# Nanobody design against a bacterial glyoxalase/bleomycin resistance protein/dioxygenase

The target was a bacterial glyoxalase/bleomycin resistance protein/dioxygenase.

Target sequence: MDYKFSHIGIPTTENKNWDGFYEPGKIHYTEFNKDEYSIEWVKFDADSPMPELMRTVPHVAYFVDNMEDALQGKDILVDTFSPAEGVRVAFIKHNGTPVEFMEVKE

Starting nanobody, numbered sequentially along the chain: EVQLVESGGGLVQPGRSLTLSCAASGFAFRRATMGWYRQAPGKQRELVAAIYQDVTNYADSVKGRFTISRDNAKNSIYLQMNSLRPEDTALYYCAAREGFYTPDDTYWGQGTQVTVSS

Backbone model:
């Protein structure tokens, strides 16, 4: 499995100039590709259904070629969902740390 | 000012190849998602290929025949189109998207015509 680095997601309680809002997760976010250091800043509303680990601990994200292969045998934190057209993501727990897999569909 | 200038279109016979080029300026090229789209008469514009850094994505109809590439030193992307078919006939557009998730910052070139005909 080839992992290609994408970004680091950092939870914050500060209000920032958000680029978007993912309503099902109640997540405000900035675009990581516009950041010099590839940081995605995220803020979760108080009623977010996302797990506490995801809301409190920075995550590292990688592009994967095949989501199903990447998830095989992993400790799944948040199962596959689509934050934007053409993109599927999932979060696993790796040694207590959230890791995100990102699949860009053809 | 964002500019995307396509070149390399033309009339070719089925089974032949073409290379399209797109020269870009006016934005942070290395951080953008770049892509090729096409629109045939009477049809909606559709994605052909996209590239973000070294991650590529292709429409099913062109996978294995077309290759997108980028040259960051020249702020350019290319589309190598092999084994061309009549159904590949379309106006091909270069596109740039500055946001990864949000599509509302998409810039478009004027397009270059590809015609595949006997």
């Amino acid at each position: 499995m080839d992992y290609k680095f994408s970004h680091i997601g950092i939870p914050t309680t500060e209000n920032k100039n958000w680029d978007g809002f993912y309503e099902p997760g109640k997540i405000h976010y900035t675009e990581f590709n516009k950041d010099e250091y590839s940081i995605e800043w995220v803020k979760f509303d108080a009623d977010s259904p996302m797990p506490e680990l995801m809301r409190t601990v920075p995550h590292v994200a990688y592009f994967v070629d095949n989501m199903e292969d990447a998830l095989q045998g992993k400790d799944i934190l948040v199962d596959t969902f689509s934050p934007a057209e053409g993109v599927r993501v999932a979060f696993i727990k790796h040694n207590g740390t959230p890791v995100e897999f990102m699949e860009v569909k053809e | 000012e964002v500019q995307l200038v396509e070149s390399g279109g033309g009339l070719v016979q089925p089974g032949r190849s073409l290379t399209l080029s797109c020269a870009a300026s006016g934005f942070a090229f290395r951080r953008a998602t770049m892509g090729w789209y096409r629109q045939a008469p009477g049809k909606q514009r559709e994605l052909v290929a996209a590239i973000y850094q070294d991650v590529t994505n292709y429409a099913d109809s062109v996978k294995g025949r077309f290759t997108i590439s980028r040259d960051n030193a020249k702020n350019s992307i290319y589309l190598q189109m092999n084994s061309l078919r009549p159904e590949d006939t379309a106006l091909y557009y270069c596109a740039a998207r500055e946001g990864f998730y949000t599509p509302d910052d998409t810039y478009w070139g004027q397009g270059t015509q590809v015609t595949v005909s006997s």

Nothing was measured in a lab; all structures and outcomes are computed predictions.

## CDR2 and CDR1 residue 31

The first mutant, Y52E, ranked far worse than the starting design. The binder's Y52, in CDR2, had rested against target F32, N33 and F63, and with glutamate there the nanobody could not be placed reliably. A carboxylate is costly to bury, so it was probably a poor partner for the phenylalanine rings. The starting design remained the template, meaning the best design so far, from which each mutant was made and against which it was judged.

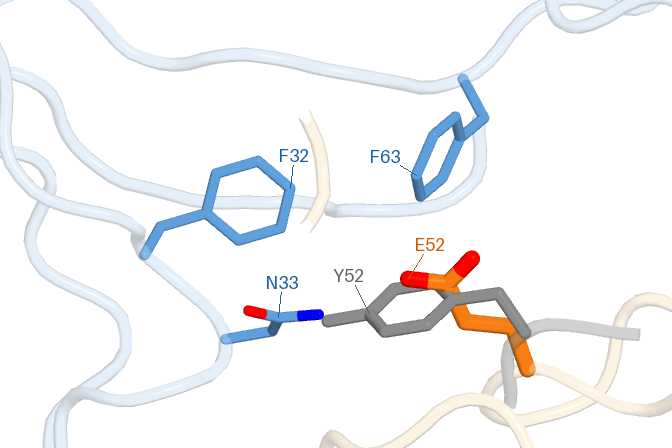
Y52E beside target F32, N33 and F63, with the old side chain in gray, the new one in orange and the target's residues in blue. Each close-up shows one of several predicted models, with close polar atoms joined by dashes; the text follows the consensus of the predictions, so the two can differ.

N57V/E98R outperformed the template in silico. N57 had touched only target V104, whereas the nonpolar valine also lay against K105 and E106. In CDR3, position 98 kept its backbone hydrogen bond to target N33 despite the charge reversal, and the binder's R31 gained a hydrogen bond to the N33 backbone. Broader packing at 57 may have helped, but the two replacements were not separated. Both were carried forward.

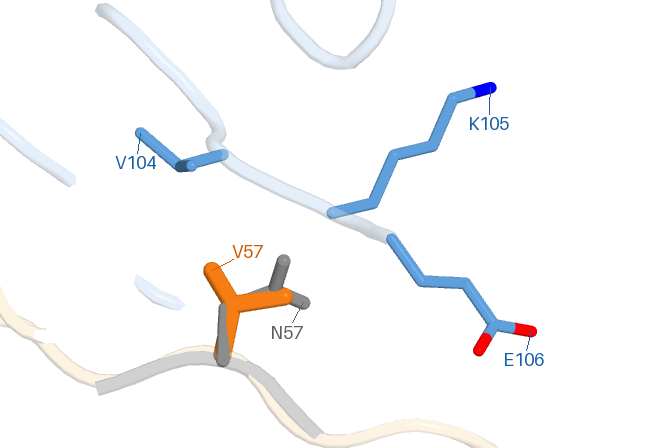
N57V with target V104, K105 and E106.

R31H/D54E was computed to be highly unfavorable. In CDR1, R31 had lain against target N33 and bonded to its backbone through the side chain, but histidine retained only the bond made by the binder's own backbone. D54 had met target K4 through packing and a backbone hydrogen bond, while the longer glutamate hardly grazed it. Keeping the negative charge did not preserve that fit, although either replacement could have caused the drop.

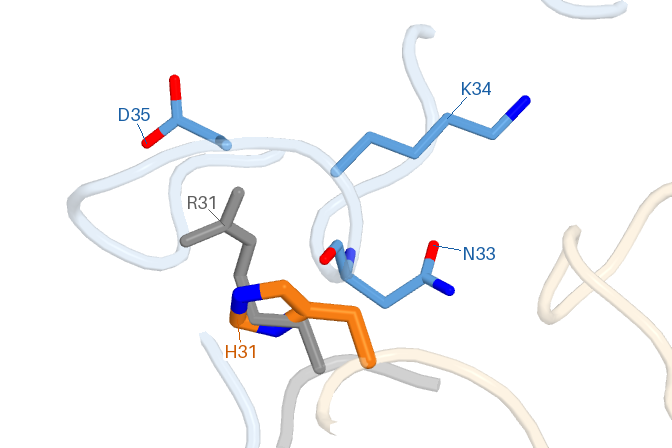
R31H with target N33, K34 and D35.

The calculation strongly disfavored R31T/Y52I. No dependable binding position emerged, so the new side chains' contacts were unknown. Threonine lacks the reach with which R31 had engaged target N33, and isoleucine, though hydrophobic, cannot present a flat ring to target F32 and F63. Either shortcoming could have contributed.

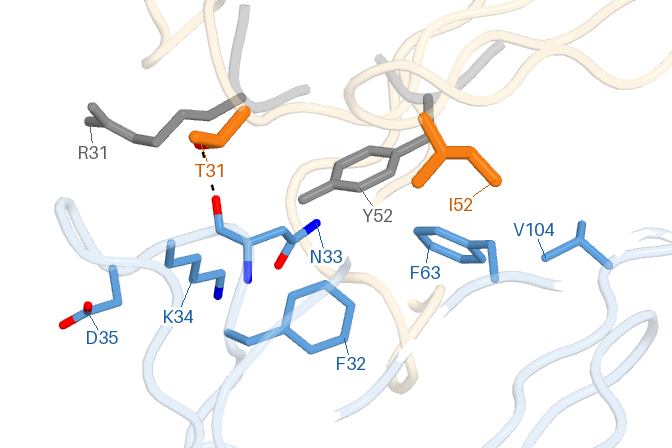
R31T/Y52I with target F32, N33, K34, D35, F63 and V104.

## Aromatic contacts in CDR3 and CDR2

R31L/Y101R ranked far worse than the template, and its predicted complex was too uncertain to interpret. The binder's Y101, in CDR3, had covered a broad patch made of target Y29, E31, F32, P83, A84 and M102, with a backbone hydrogen bond to E31. Arginine probably suited this largely nonpolar surface poorly, even with a glutamate nearby. However, the mutant also gave up the R31 side chain at target N33, so the cause was not isolated.

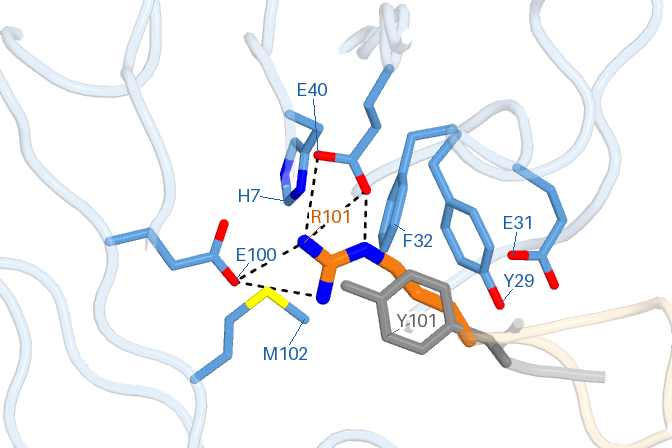
Y101R with nearby target residues, including Y29, E31, F32 and M102.

Y52T/V57Q was expected to be a much weaker binder. It traded the ring beside target F32, N33 and F63 for a small polar side chain, and the valine along target V104, K105 and E106 for a flexible amide. The prediction did not settle on a trustworthy arrangement. Losing nonpolar surface at two places in CDR2 was a plausible reason.

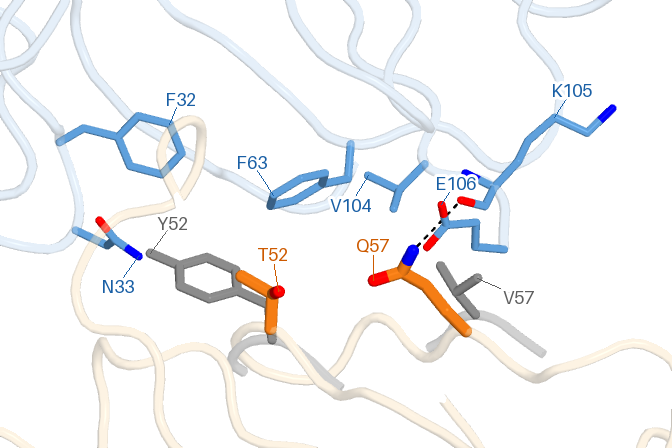
Y52T/V57Q with target F32, N33, F63, V104, K105 and E106.

Q53H/Y58N underperformed in silico. Both positions were peripheral: Q53 had only brushed target F5, and histidine made no consistent contact, while residue 58 skimmed target E106 before and after. These small differences did not explain the result.

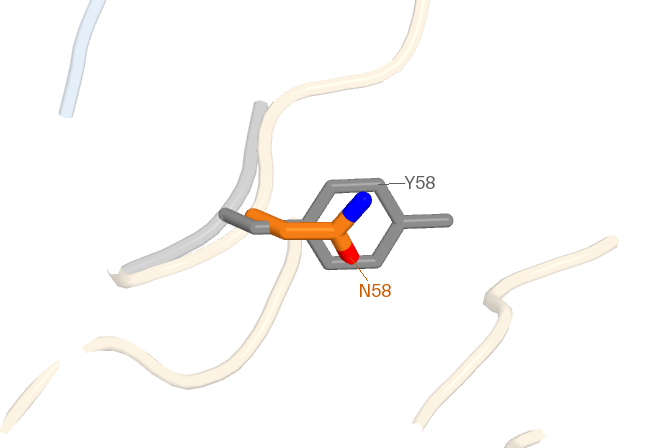
Y58N, with no target residue close enough to be drawn.

Y52F/T102R was favored by the calculation and became the template. F52 kept the tyrosine's contacts with target F32, N33 and F63, which suggested that the ring could do this job without a hydroxyl. In CDR3, position 102 retained its backbone hydrogen bond to target E31, but its side chain changed partners. Threonine had bonded to E31, whereas the longer arginine reached the backbone of target D19. This mutant alone could not show which replacement produced the gain.

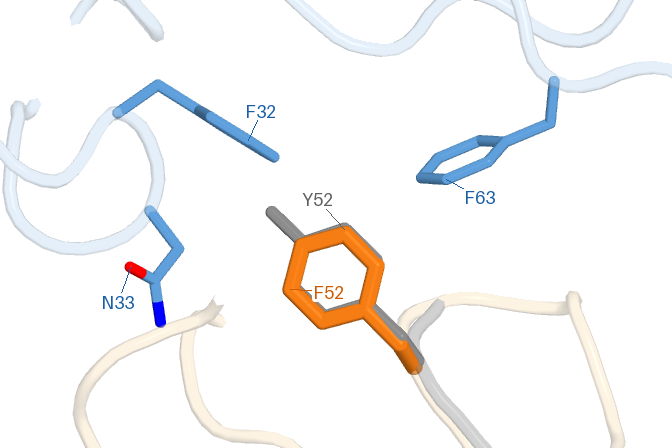
Y52F with target F32, N33 and F63.

For F100L/Y101F, the computed effect was highly unfavorable. The binder's F100 had nestled against target F32, N33, F63, V87 and M102 while its backbone bonded to E31 and N33, and Y101 had covered the adjoining patch. The mutant had no reliably predicted placement, although both replacements looked conservative. Leucine may have filled the F100 site poorly, or the Y101 hydroxyl may have mattered in a way its contacts did not reveal.

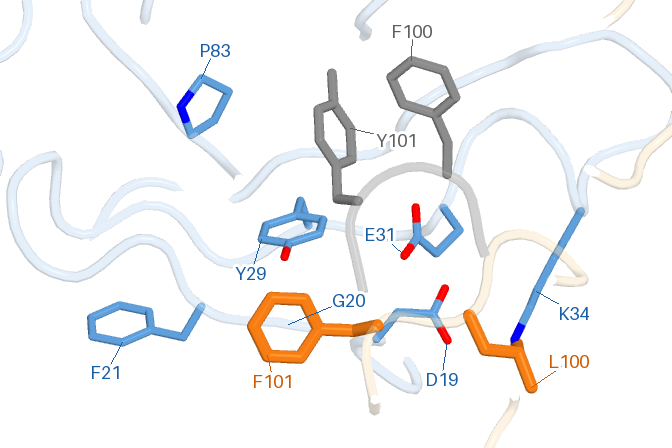
F100L/Y101F laid onto the earlier design's pose, with target D19, G20, F21, Y29, E31, K34 and P83.

## The loops around target E31 to K34

T33V, a single replacement in the binder's CDR1, ranked better and was carried forward. Threonine had made no lasting contact with the target, and valine only just reached target N33. The two side chains have nearly the same shape, with a methyl in place of a hydroxyl. Valine may have helped the binder's loops pack together, but so faint a target contact did not account for the gain.

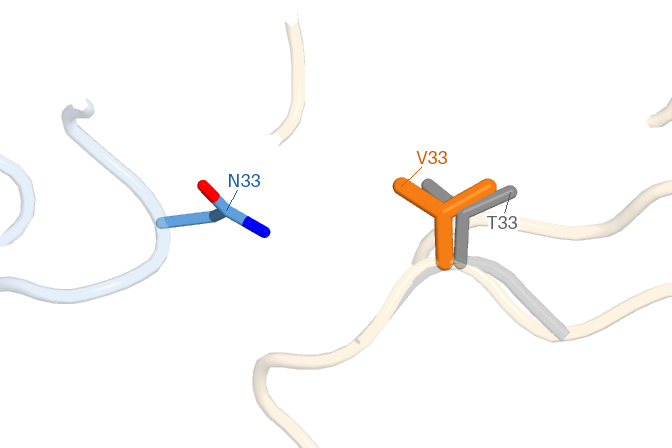
The binder's T33V with target N33.

F52H/R98Q underperformed the new template by a wide margin in silico. H52 stayed against target F63 but lost F32 and N33, and the binder's F100 also stopped packing against N33. Q98 kept the backbone hydrogen bond to that residue. The contacts pointed toward position 52, where a smaller, more polar ring seemed a poor substitute for phenylalanine or tyrosine, though the lost charge at 98 could also have played a part.

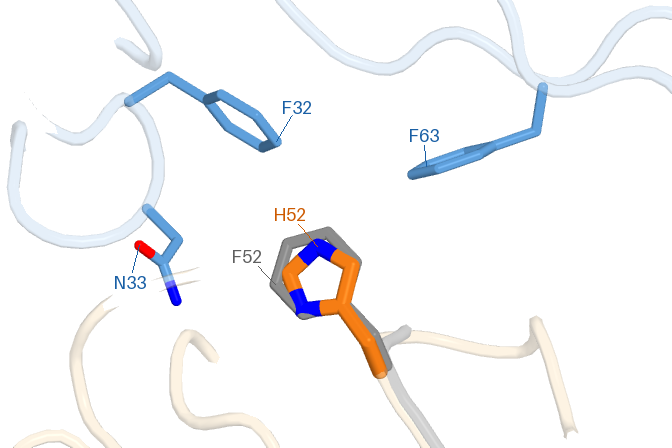
F52H with target F32, N33 and F63.

The calculation disfavored Y58R/Y101M. M101 preserved the backbone hydrogen bond to target E31 and still lay against Y29, E31 and P83, but it no longer reached F32, A84 or M102. Next to it, the binder's F100 lost contact with target V87. A slender, flexible chain apparently covered this patch less well than a ring. R58, like the tyrosine before it, made only glancing contact with target E106 despite its complementary charge, and its share in the result was unknown.

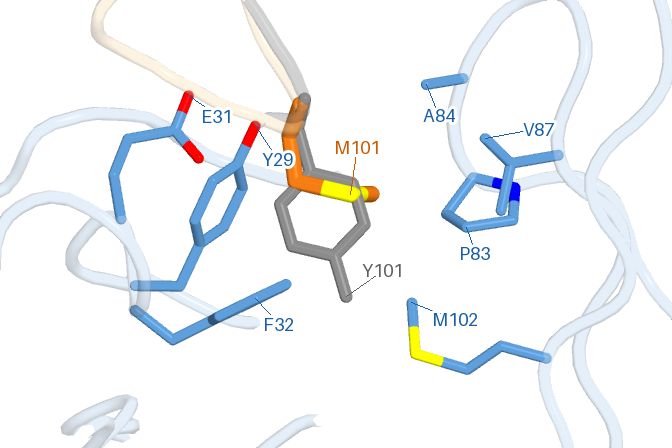
Y101M with target Y29, E31, F32, P83, A84, V87 and M102.

With Y58F/F100R, the nanobody was expected to be a far weaker binder, and no credible complex was predicted. Y58 had scarcely met target E106, so its hydroxyl seemed the lesser loss. The likelier cause was F100R, which brought a charge to a site lined by target F32, F63, V87 and M102.

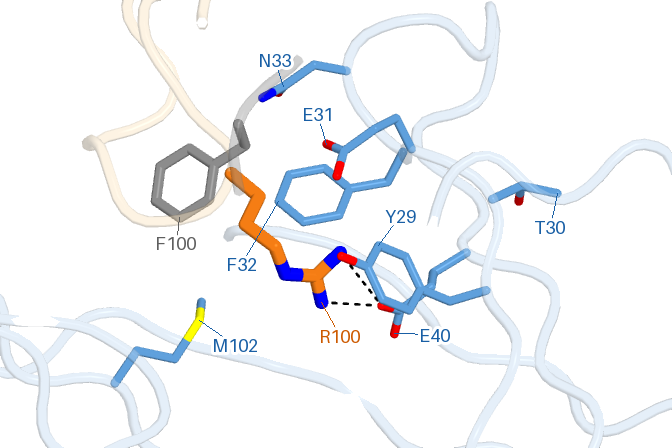
F100R with nearby target residues, including E31, F32, N33 and M102.

Q53W/G99W ranked far worse. Each tryptophan made firmer contact than the residue it replaced: W53 lay against target S6 where glutamine had brushed F5, and W99 pressed on target E31 and K34, which glycine had only skimmed. The binder's V55 also gained contact with target K4, and its D60 was no longer close to the like-charged target E106. Against these gains, F100 lost its packing with target N33, and the binder's D105 lost its salt bridge to K34. The added bulk probably shifted the loops, creating contacts at the expense of more valuable ones.

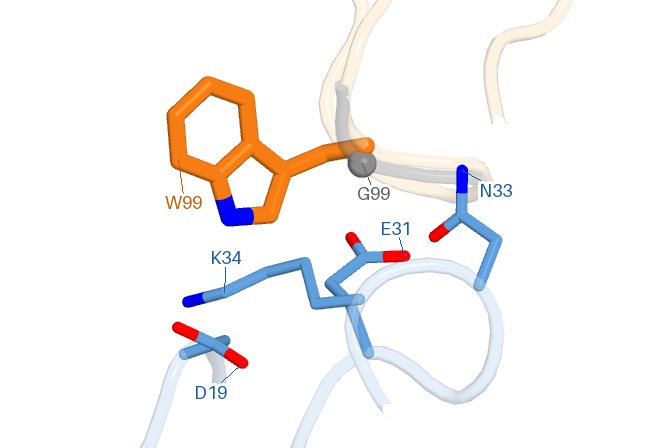
G99W with target D19, E31, N33 and K34.

D54S/F100Y was computed to be unfavorable. Serine only grazed target K4, where aspartate had packed. Y100 kept the backbone hydrogen bonds and most of phenylalanine's neighbors but no longer packed against target N33, while the binder's V55 picked up target V104. The site evidently had room for tyrosine in the prediction, but either its hydroxyl or the looser K4 contact could have imposed the cost.

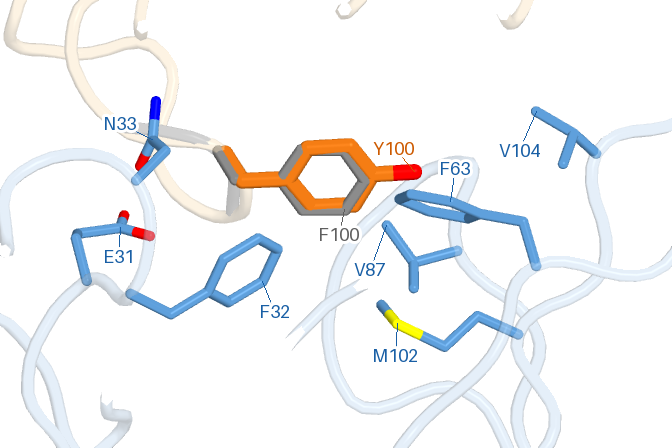
F100Y with target E31, F32, N33, F63, V87, M102 and V104.

## Polar contacts at target D19 and N33

The reversion R102T ranked worse than the template. Threonine recovered its side-chain hydrogen bond to target E31 and kept the backbone one, but the link to the backbone of target D19 disappeared. This isolated one half of Y52F/T102R and showed that the calculation preferred arginine in this background. Its reach to D19 was a likely reason, perhaps helped by a positive charge near acidic target residues.

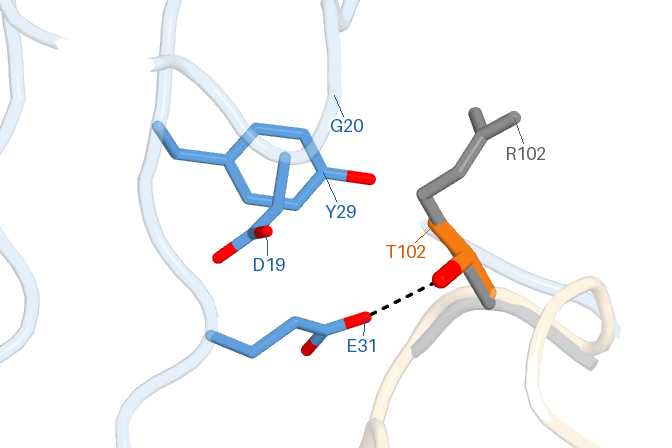
R102T with target D19, G20, Y29 and E31.

On its own, R31L underperformed in silico. Leucine preserved the hydrogen bond from the binder's backbone to target N33, but lost arginine's side-chain bond and its packing there, just as histidine had. This supported a role for the long, hydrogen-bonding side chain. The drop was smaller than for R31L/Y101R, hinting that Y101R had added its own penalty, although the templates differed.

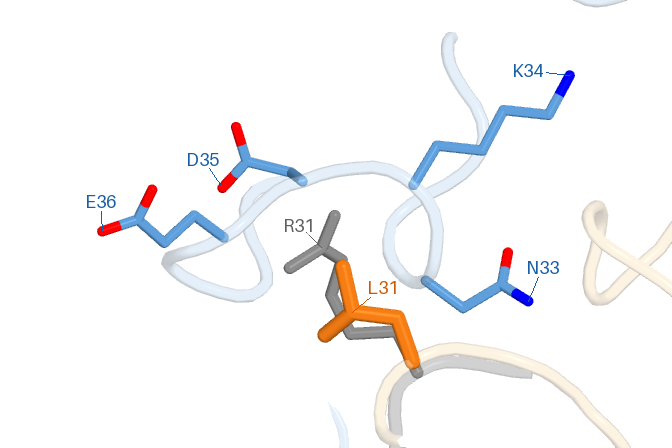
R31L with target N33, K34, D35 and E36.

R98L/P103T ranked about level with the template and was not carried forward. L98 made the same backbone hydrogen bond to target N33 as glutamate, arginine and glutamine had, and neither residue at 103 held a steady contact with the target. Unless the two effects canceled, position 98 seemed to act mainly through its backbone, without needing a positive charge.

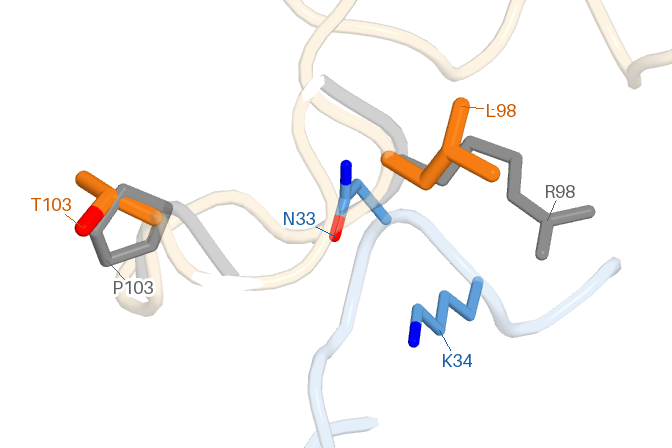
R98L/P103T with target N33 and K34.

## The whole interface

The best design carried T33V/Y52F/N57V/E98R/T102R. It ranked far better than the starting nanobody, and its interface was predicted with confidence.

Final sequence: EVQLVESGGGLVQPGRSLTLSCAASGFAFRRAVMGWYRQAPGKQRELVAAIFQDVTVYADSVKGRFTISRDNAKNSIYLQMNSLRPEDTALYYCAARRGFYRPDDTYWGQGTQVTVSS

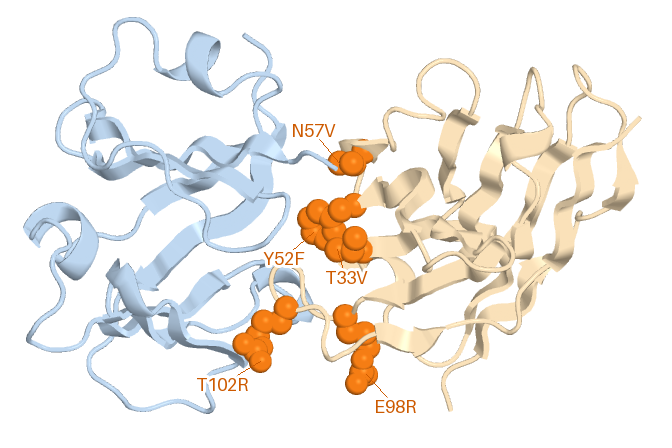
The whole final complex, with the target in pale blue, the binder in pale orange and the side chains that differ from the start as orange spheres.

The predictions favored an aromatic core made of binder positions 52, 100 and 101, gathered around target F32 and extending to F63, V87, M102 and Y29. Phenylalanine or tyrosine suited 52, while the best designs kept phenylalanine at 100 and tyrosine at 101. Every mutant that altered 100 or 101 ranked lower, although each carried two replacements.

Around this core, the favored designs held backbone hydrogen bonds to target E31 and N33 and a salt bridge from binder D105 to target K34. Single replacements supported arginine at 31 and 102, where it reached the target backbone at N33 and D19 respectively, and valine over threonine at binder position 33. Support for a compact nonpolar residue at 57, aspartate at 54 and glycine at 99 came only from paired replacements. Positions 98 and 103 appeared more tolerant.

The predictions argued against putting charged, small polar or aliphatic side chains in the aromatic core, against histidine at 52, and against adding bulk at 53 and 99 together. They favored a binder that keeps its rings on the target's nonpolar patch and uses long hydrogen-bond donors to reach the target backbone at its edge.